The target was a WGR domain-containing protein from Pseudomonadota, annotated as a predicted DNA-binding domain in MolR, and the sequence used may represent one domain of it. Its binding site comprised a helix, the loop that follows and a nearby strand. The binder was an antibody Fv, numbered sequentially along each chain.

Target sequence: MRRFELIEGNSSKFWEVEQAASDLNIRWGRIGTAGQSQTKPCADAAKASAAPTRLVAEKTGKGYAEKSVSRRARRSAHRRRNPRR

Starting binder: VH: EVQLQESGPSLVKPSQTLSLTCSVTGDSITSGRWSWIRKFPGNKLEYMGYILYAGGTGYHPSLKSRISITRDTSKNQYYLQLNSVTTEDTATYYCASPSLEVWGAGTTVTVSS VL: DIVLTQSPATLSVTPGDSVSLSCRASQSLHDVLHWYQQKSHESPRLLIKYASELLSGIPSRFSGSGSGTDFTLSINSVETEDFGMYFCQQNVHPIYTFGGGTKLEIK

Modelled complex:
């Protein structure tokens, strides 16, 4: 999963893309929210692997910066929401 | 219409710091990523690095120890600083808009004793 | 590092000839490869983005093709104003790279 963020004045947005087999899972919205999501099927895994390349280039040209995001980062946000100590 | 113009010295001595200004009109540097590129004698281009509105930067690995890119959004300008120059830094320096769509006119900097 | 290798280094032609310039990448770029023209004493000018998308105002004699690692810039019937340097460029990686260039010169 790759995550990109744009902070511009009062605006703070994210964009994420993840390949799952032959599908692309895309998520976007305001930083700190669940945002919106879309799953785009591709013809095969090779096409799903290649398809984010152009989207990423477009986002980075607009000023989005890639963040180091792992599955642990998402799990850490979920754990912080839990009302346990 | 976006226009970019580089300004700064044309001659710098070895070991000194090269400082250049990019002045942008027709668009705001508060969005997108803004770049510095140089062209060496012999027609080789090198992407030096970029700056984002929030101040985030990225630099070519070979320059990372001596390059700094900064900006002043109130003047709609961004800057290149290259420390400890040698004659190998002799080049034409360009600034460029997001996705390198529009380039400045370029400024030739000679590093010589 | 993504390396872009352009060939030939120099291409000598007569106006009216049709030519192809090659750019090869050390790893797949999909279609994220752009072409620039630089004439003497001018700034680089973006001709083609994303391998094949011709910018507004660029003559239709220019075209681009390819994907992955092999890309071609074609000029159908070279005109005298077309002589100069041609560079390919990738922005798959945040630190962009350029090819070494092809010089298009009059024979």
């Amino acid at each position: 999963m790759r995550r990109f963020e744009l902070i511009e004045g009062n605006s703070s947005k994210f964009w994420e893309v993840e390949q799952a087999a032959s599908d692309l899972n895309i998520r976007w919205g305001r930083i700190g929210t669940a945002g919106q999501s879309q799953t785009k099927p591709c013809a095969d895994a090779a096409k799903a692997s290649a398809a984010p390349t152009r989207l990423v280039a477009e986002k980075t040209g607009k000023g989005y910066a890639e963040k180091s995001v792992s599955r642990r980062a998402r799990r850490s946000a979920h754990r912080r929401r839990n009302p346990r100590r | 219409e976006v226009q970019l113009q580089e300004s700064g010295p044309s001659l710098v001595k070895p070991s000194q710091t090269l400082s250049l200004t990019c002045s942008v009109t027709g668009d705001s540097i508060t969005s997108g990523r803004w770049s510095w590129i140089r062209k060496f004698p012999g027609n080789k281009l090198e992407y030096m690095g970029y700056i984002l509105y929030a101040g985030g930067t990225g630099y070519h690995p070979s320059l990372k120890s001596r390059i700094s890119i900064t900006r002043d959004t109130s003047k709609n300008q961004y800057y290149l600083q290259l420390n400890s120059v040698t004659t190998e830094d002799t080049a034409t320096y360009y600034c460029a808009s997001p996705s390198l769509e529009v380039w400045g006119a370029g400024t030739t900097v000679t590093v010589s004793s | 590092d993504i390396v872009l290798t352009q060939s030939p280094a120099t291409l000598s032609v007569t106006p009216g000839d049709s030519v192809s310039l090659s750019c090869r990448a050390s790893q797949s770029l999909h279609d994220v490869l752009h072409w620039y023209q630089q004439k003497s004493h001018e700034s680089p000018r973006l001709l083609i983005k994303y391998a094949s998308e011709l910018l507004s105002g660029i003559p239709s004699r220019f075209s681009g093709s390819g994907s992955g690692t092999d890309f071609t810039l074609s000029i159908n019937s070279v005109e005298t104003e077309d002589f100069g340097m041609y560079f390919c460029q990738q922005n798959v990686h945040p630190i962009y790279t350029f090819g070494g260039g092809t010089k298009l010169e009059i024979k």

Initially, VL lay against target A50, T53, R54 and A57, with VL D31 and E53 forming salt bridges to R54. VH Y53 packed against target E8, and VH G32 made a backbone hydrogen bond to target K62. All structures and binding outcomes described here were predicted computationally, and none was measured.

The first mutant swapped L to Y at VL position 29, in CDR-L1, where the leucine grazed target T53. With this swap introduced, predicted affinity fell sharply. No reliable binding pose emerged. The larger ring may have disturbed a loop whose next residues lay against the target helix.

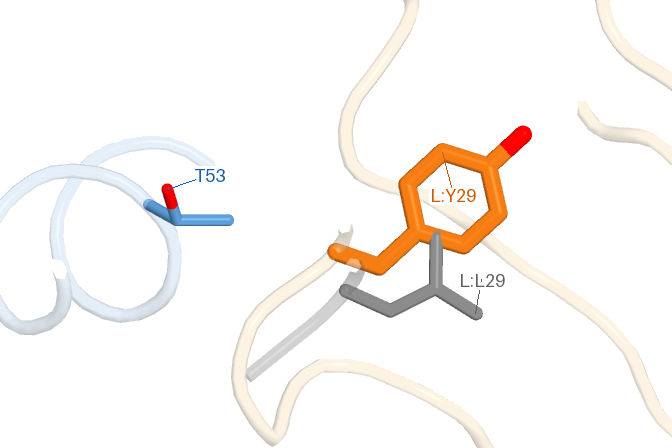
L to Y at VL position 29 beside target T53, with the old side chain gray, the new one orange and target residues blue. These views use one predicted model apiece and draw its polar contacts as dashes; the description keeps to bonds found in a majority of the models.

The next mutant combined R to K at VH position 33 with Y to W at VL position 50. The arginine brushed target T60, G61 and G63, and the tyrosine rested on target R54. The model put this binder on par with the starting design. The lysine kept the light contacts, the tryptophan spread across R54, A57 and E58, and VH S31 gained a hydrogen bond to target E8. Both swaps preserved side-chain character, which may explain their tolerance, but neither was kept.

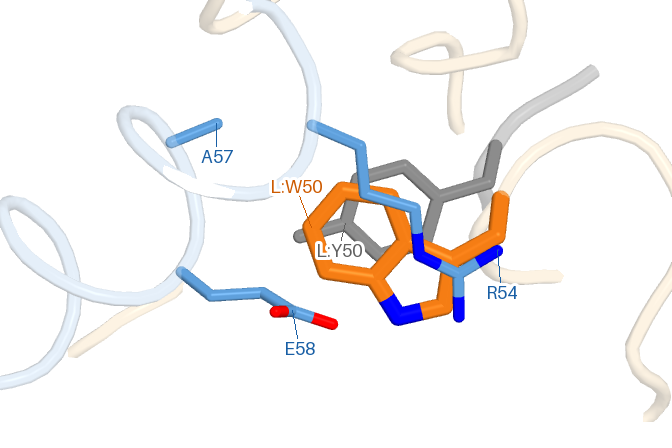
Y to W at VL position 50, with target R54, A57 and E58.

In CDR-L3, V to N at VL position 92 replaced a valine that packed against target T53. The swap was predicted to be strongly affinity-reducing, and the complex could not be modelled with confidence. A polar amide was probably a poor substitute for a small hydrophobic group beside the threonine's methyl.

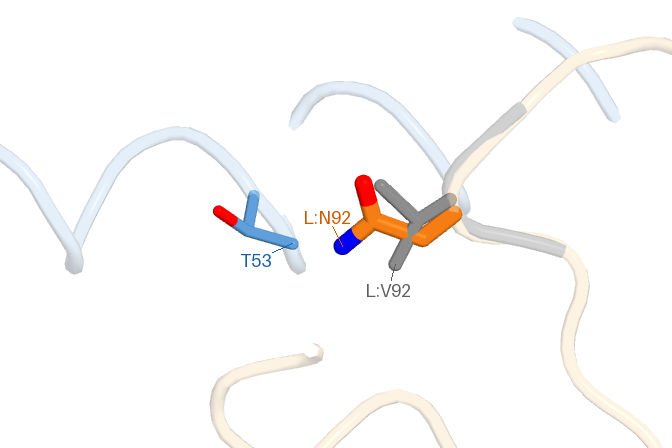
V to N at VL position 92, with target T53.

P to S at VH position 98 was paired with D to E at VL position 31. The proline lightly touched target G61, and the aspartate formed a salt bridge with target R54. With these swaps, predicted affinity rose, and the mutant became the best design so far. Both contacts persisted, although VL V32 lost its packing on target A57. A longer acid or a more flexible CDR-H3 may have helped, but the two effects could not be separated.

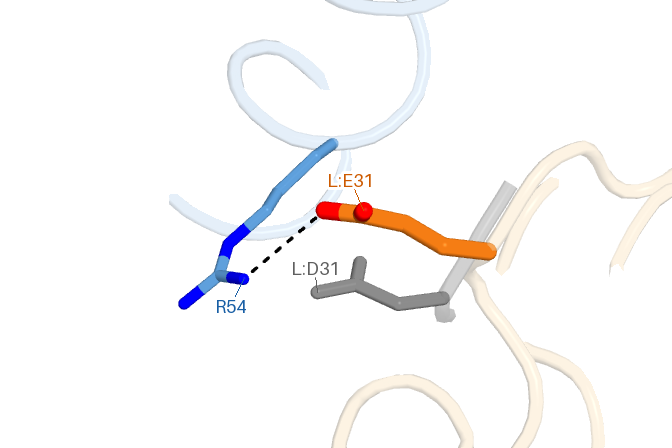
D to E at VL position 31, with target R54.

L to F at VH position 52 came next, with S to T at VH position 98. The leucine lay against target G63, while the serine skimmed G61. Predicted binding was far looser than for the best design so far, and no credible pose was found. Glycine lets a partner approach the backbone closely, so either enlarged side chain might have crowded the interface.

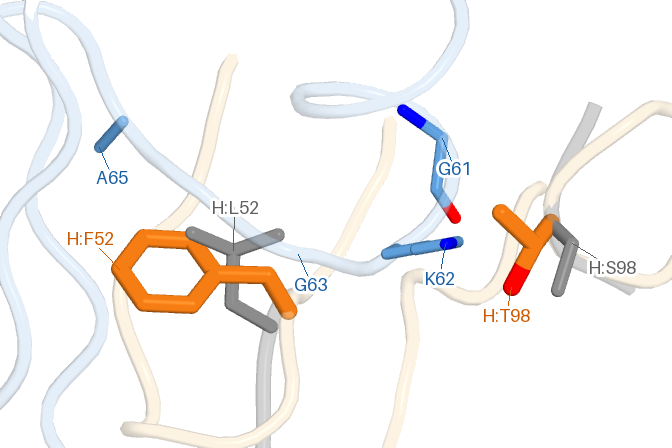
L to F at VH position 52 and S to T at VH position 98, with target G61, K62, G63 and A65.

Another mutant carried G to M at VH position 32 and Y to F at VL position 50. The glycine lay close to target E8, K62 and G63, and the tyrosine covered R54. The pair was classed as strongly affinity-reducing in the prediction, which gave no dependable pose. Methionine may have lacked room, or the missing tyrosine hydroxyl may have mattered.

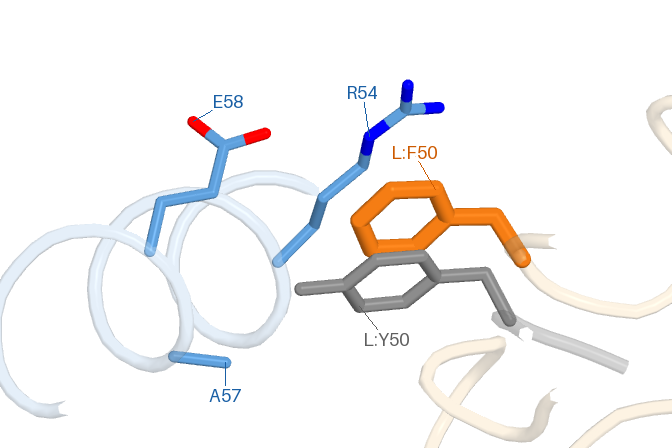
Y to F at VL position 50, with target R54, A57 and E58.

Y to F at VL position 50, over target R54, was then combined with L to Y at VH position 52, against target G63. Predicted affinity dropped steeply, and the binder's placement was again uncertain. Both mutants with a ring at VH 52 had fared badly, but so had both with phenylalanine at VL 50, leaving the cause unresolved.

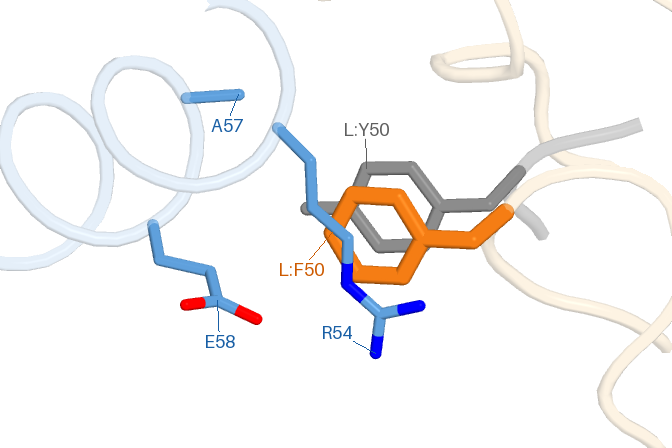
Y to F at VL position 50, with target R54, A57 and E58.

S to Q at VH position 99 lengthened a CDR-H3 residue that only grazed target A57 and G61. The binder was expected to be about as tight as the best design so far. The glutamine packed against G61, while VL E31 and V32 gained packing on target R54 and A57, respectively. These additions apparently contributed little, and the serine was retained.

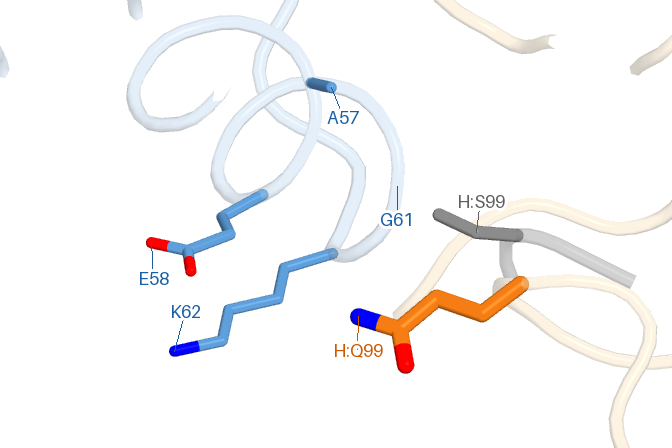
S to Q at VH position 99, with target A57, E58, G61 and K62.

R to N at VH position 33 was tested with H to L at VL position 30. The arginine skirted target T60, G61 and G63, and the histidine packed on A50 and T53. The prediction was strongly affinity-reducing, with no trustworthy pose. Asparagine lacked the length and charge that lysine had preserved, although the leucine could also have been responsible.

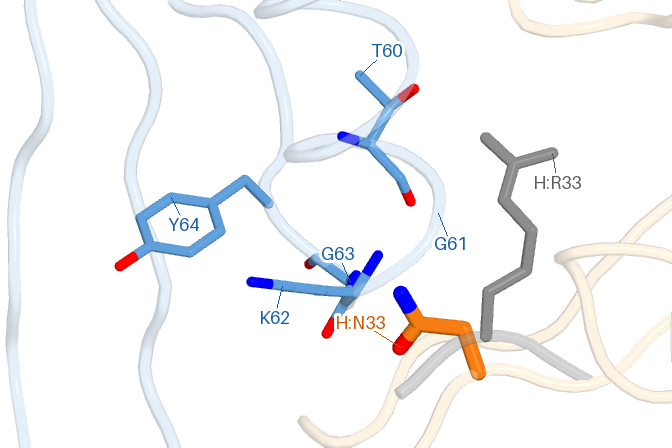
R to N at VH position 33, with target T60, G61, K62, G63 and Y64.

In CDR-H2, G to Y at VH position 56 added a side chain where there had been no stable target contact. With this swap alone, predicted affinity increased, and the mutant became the best design so far. The tyrosine hydrogen-bonded to target K67 and VH S31 packed on target E8, while VL E31 exchanged its salt bridge with target R54 for packing. The long, polar-tipped ring probably helped by reaching surface that glycine could not.

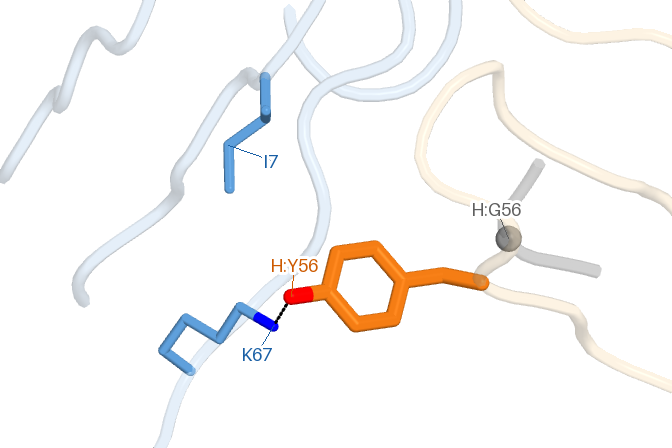
G to Y at VH position 56, with target I7 and K67.

The following mutant joined Y to L at VH position 53 with S to R at VH position 99. The tyrosine packed on target E8, and the serine brushed A57 and G61. The modelled binder was far looser than the best design so far. Yet the leucine still met E8, the arginine packed on G61, and VH R33 and S98 gained hydrogen bonds to the backbone of target T60 and G61, respectively. These contacts did not explain the loss, though an added positive charge near a basic helix might have contributed.

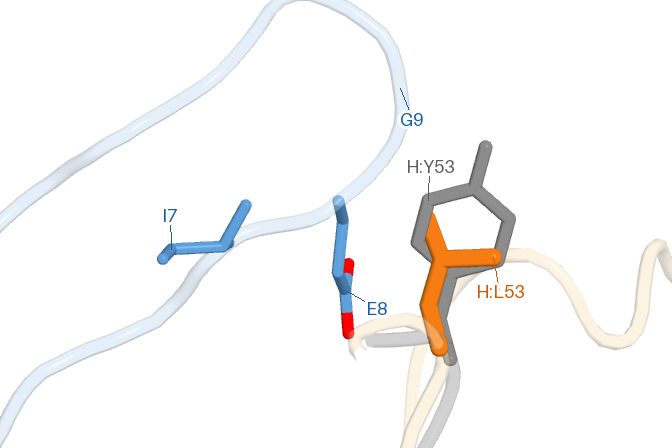
Y to L at VH position 53, with target I7, E8 and G9.

I to V at VH position 29 accompanied L to I at VH position 52. The former residue made no lasting target contact, while the latter packed on target G63 and A65. The pair was predicted to be affinity-enhancing and was carried forward. Both positions kept their roles, but VH Y53 shifted from target E8 to E5, packing there and hydrogen-bonding to its backbone, and VH R33 packed on target G61. Hydrogen bonds from VH G32 to target E8 and from VH Y56 to target K67 were lost. Either swap may have subtly reseated the VH loops.

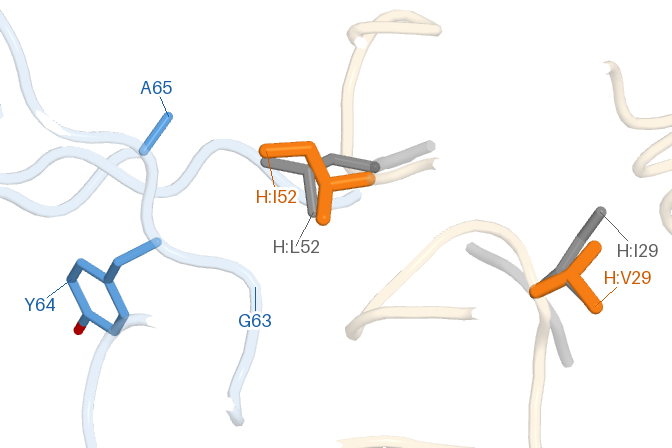
L to I at VH position 52 and I to V at VH position 29, with target G63, Y64 and A65.

Y to F at VH position 53 was combined with Y to R at VL position 50. The VH tyrosine now packed on target E5, L6, I7 and A65 and hydrogen-bonded to K67 and the E5 backbone, while the VL tyrosine lay on R54. Predicted affinity fell markedly, and no convincing pose remained. Phenylalanine removed a hydrogen-bonding hydroxyl, and arginine plausibly repelled R54, but neither effect was isolated.

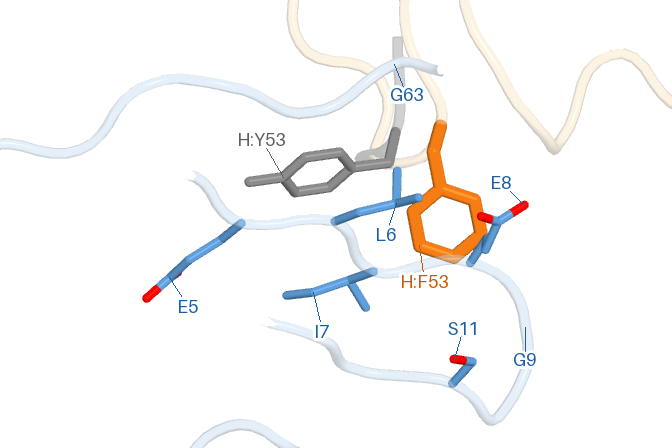
Y to F at VH position 53, with target E5, L6, I7, E8, G9, S11 and G63.

Y to S at VH position 53 then removed that same broadly contacting ring on its own. Predicted binding was comparable to that of the best design so far, which was retained. The serine hydrogen-bonded to the backbone of target I7 and packed on E8, and VH G32 regained its backbone bond to E8. New polar contacts with the strand apparently compensated for the ring.

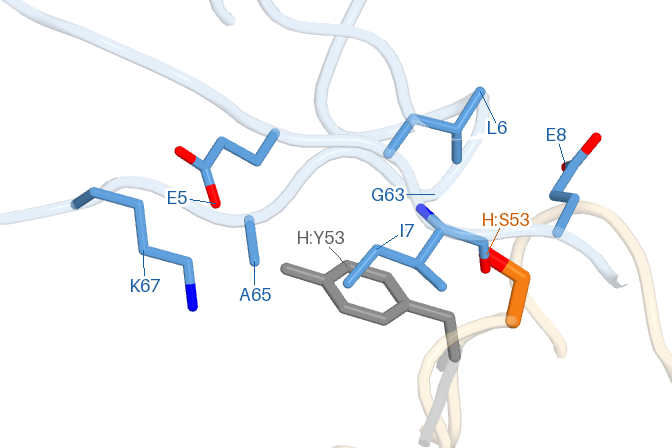
Y to S at VH position 53, with target E5, L6, I7, E8, G63, A65 and K67.

H to S at VL position 30 shortened a residue resting on target A50 and T53. The swap was computed to be affinity-neutral and was not adopted. The serine packed only on T53, suggesting that the A50 contact was dispensable.

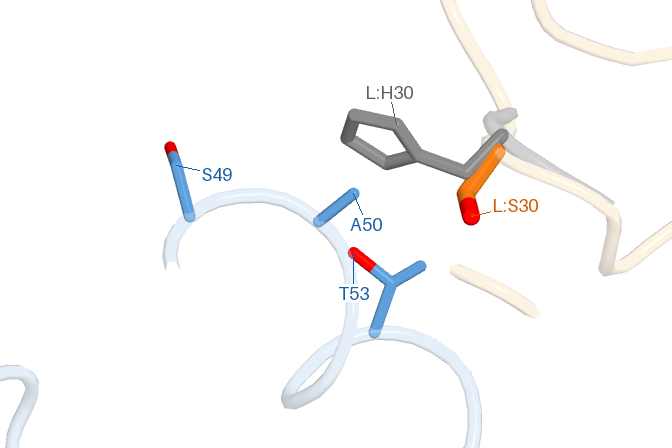
H to S at VL position 30, with target S49, A50 and T53.

Y to G at VH position 56 was paired with V to G at VL position 32. The tyrosine by now only grazed target K67, whereas the valine packed on T53 and R54. With both side chains removed, predicted affinity fell heavily, and the pose was unreliable. Undoing an earlier gain and leaving a gap against the helix could each have contributed.

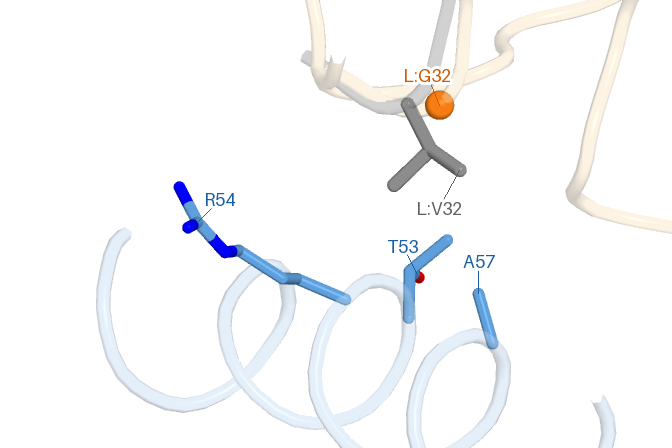
V to G at VL position 32, with target T53, R54 and A57.

G to P at VH position 32 altered the CDR-H1 glycine near target E8, K62 and G63. Modelled binding was much looser than for the best design so far. The proline brushed G61 and K62, while VH Y53 returned to E8, losing its E5 backbone bond, and VH Y56 bonded to K67 again. VH R33 and I52 lost packing on target G61 and A65, respectively. Proline's rigid ring and lack of an amide hydrogen probably distorted this close approach.

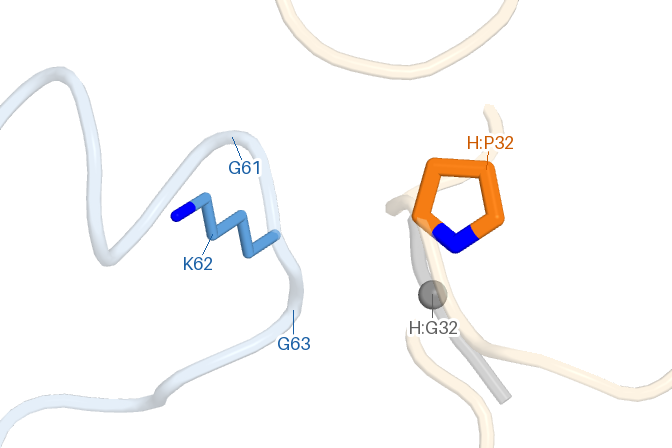
G to P at VH position 32, with target G61, K62 and G63.

The best design overall carried I to V at position 29, L to I at 52, G to Y at 56 and P to S at 98 in VH, with D to E at position 31 in VL. It was predicted to bind far better than the starting design, although its modelled interface was only moderately confident.

Final binder: VH: EVQLQESGPSLVKPSQTLSLTCSVTGDSVTSGRWSWIRKFPGNKLEYMGYIIYAGYTGYHPSLKSRISITRDTSKNQYYLQLNSVTTEDTATYYCASSSLEVWGAGTTVTVSS VL: DIVLTQSPATLSVTPGDSVSLSCRASQSLHEVLHWYQQKSHESPRLLIKYASELLSGIPSRFSGSGSGTDFTLSINSVETEDFGMYFCQQNVHPIYTFGGGTKLEIK

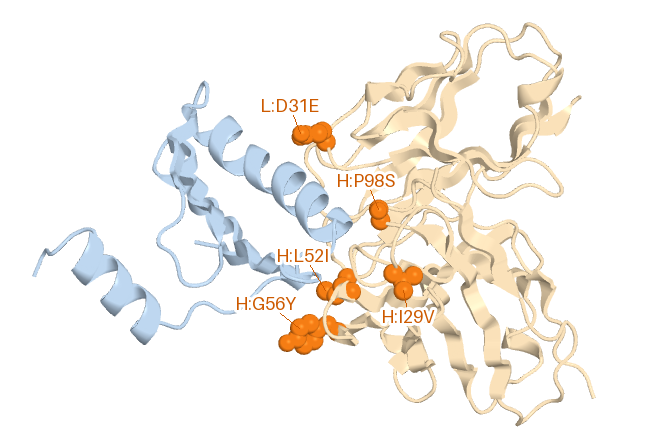
The final complex, with the target pale blue, the binder pale orange and side chains differing from the start as orange spheres.

Taken together, the predictions favored a binder that covered target T53 with small hydrophobic residues at VL 32 and 92, and surrounded target R54 with acids at VL 31 and 53 and tyrosine, or possibly tryptophan, at VL 50. Along target G61 to A65, they favored glycine at VH 32, a long basic residue at VH 33 and an aliphatic one at VH 52. Toward the target strand and K67, they favored a hydroxyl-bearing residue at VH 53 and tyrosine at VH 56. VL 30 tolerated serine, and VH 99 glutamine. The clearest swaps to avoid were tyrosine at VL 29, asparagine at VL 92 and proline at VH 32. Rings at VH 52 and phenylalanine or arginine at VL 50 were also suspect, though tested only alongside other swaps.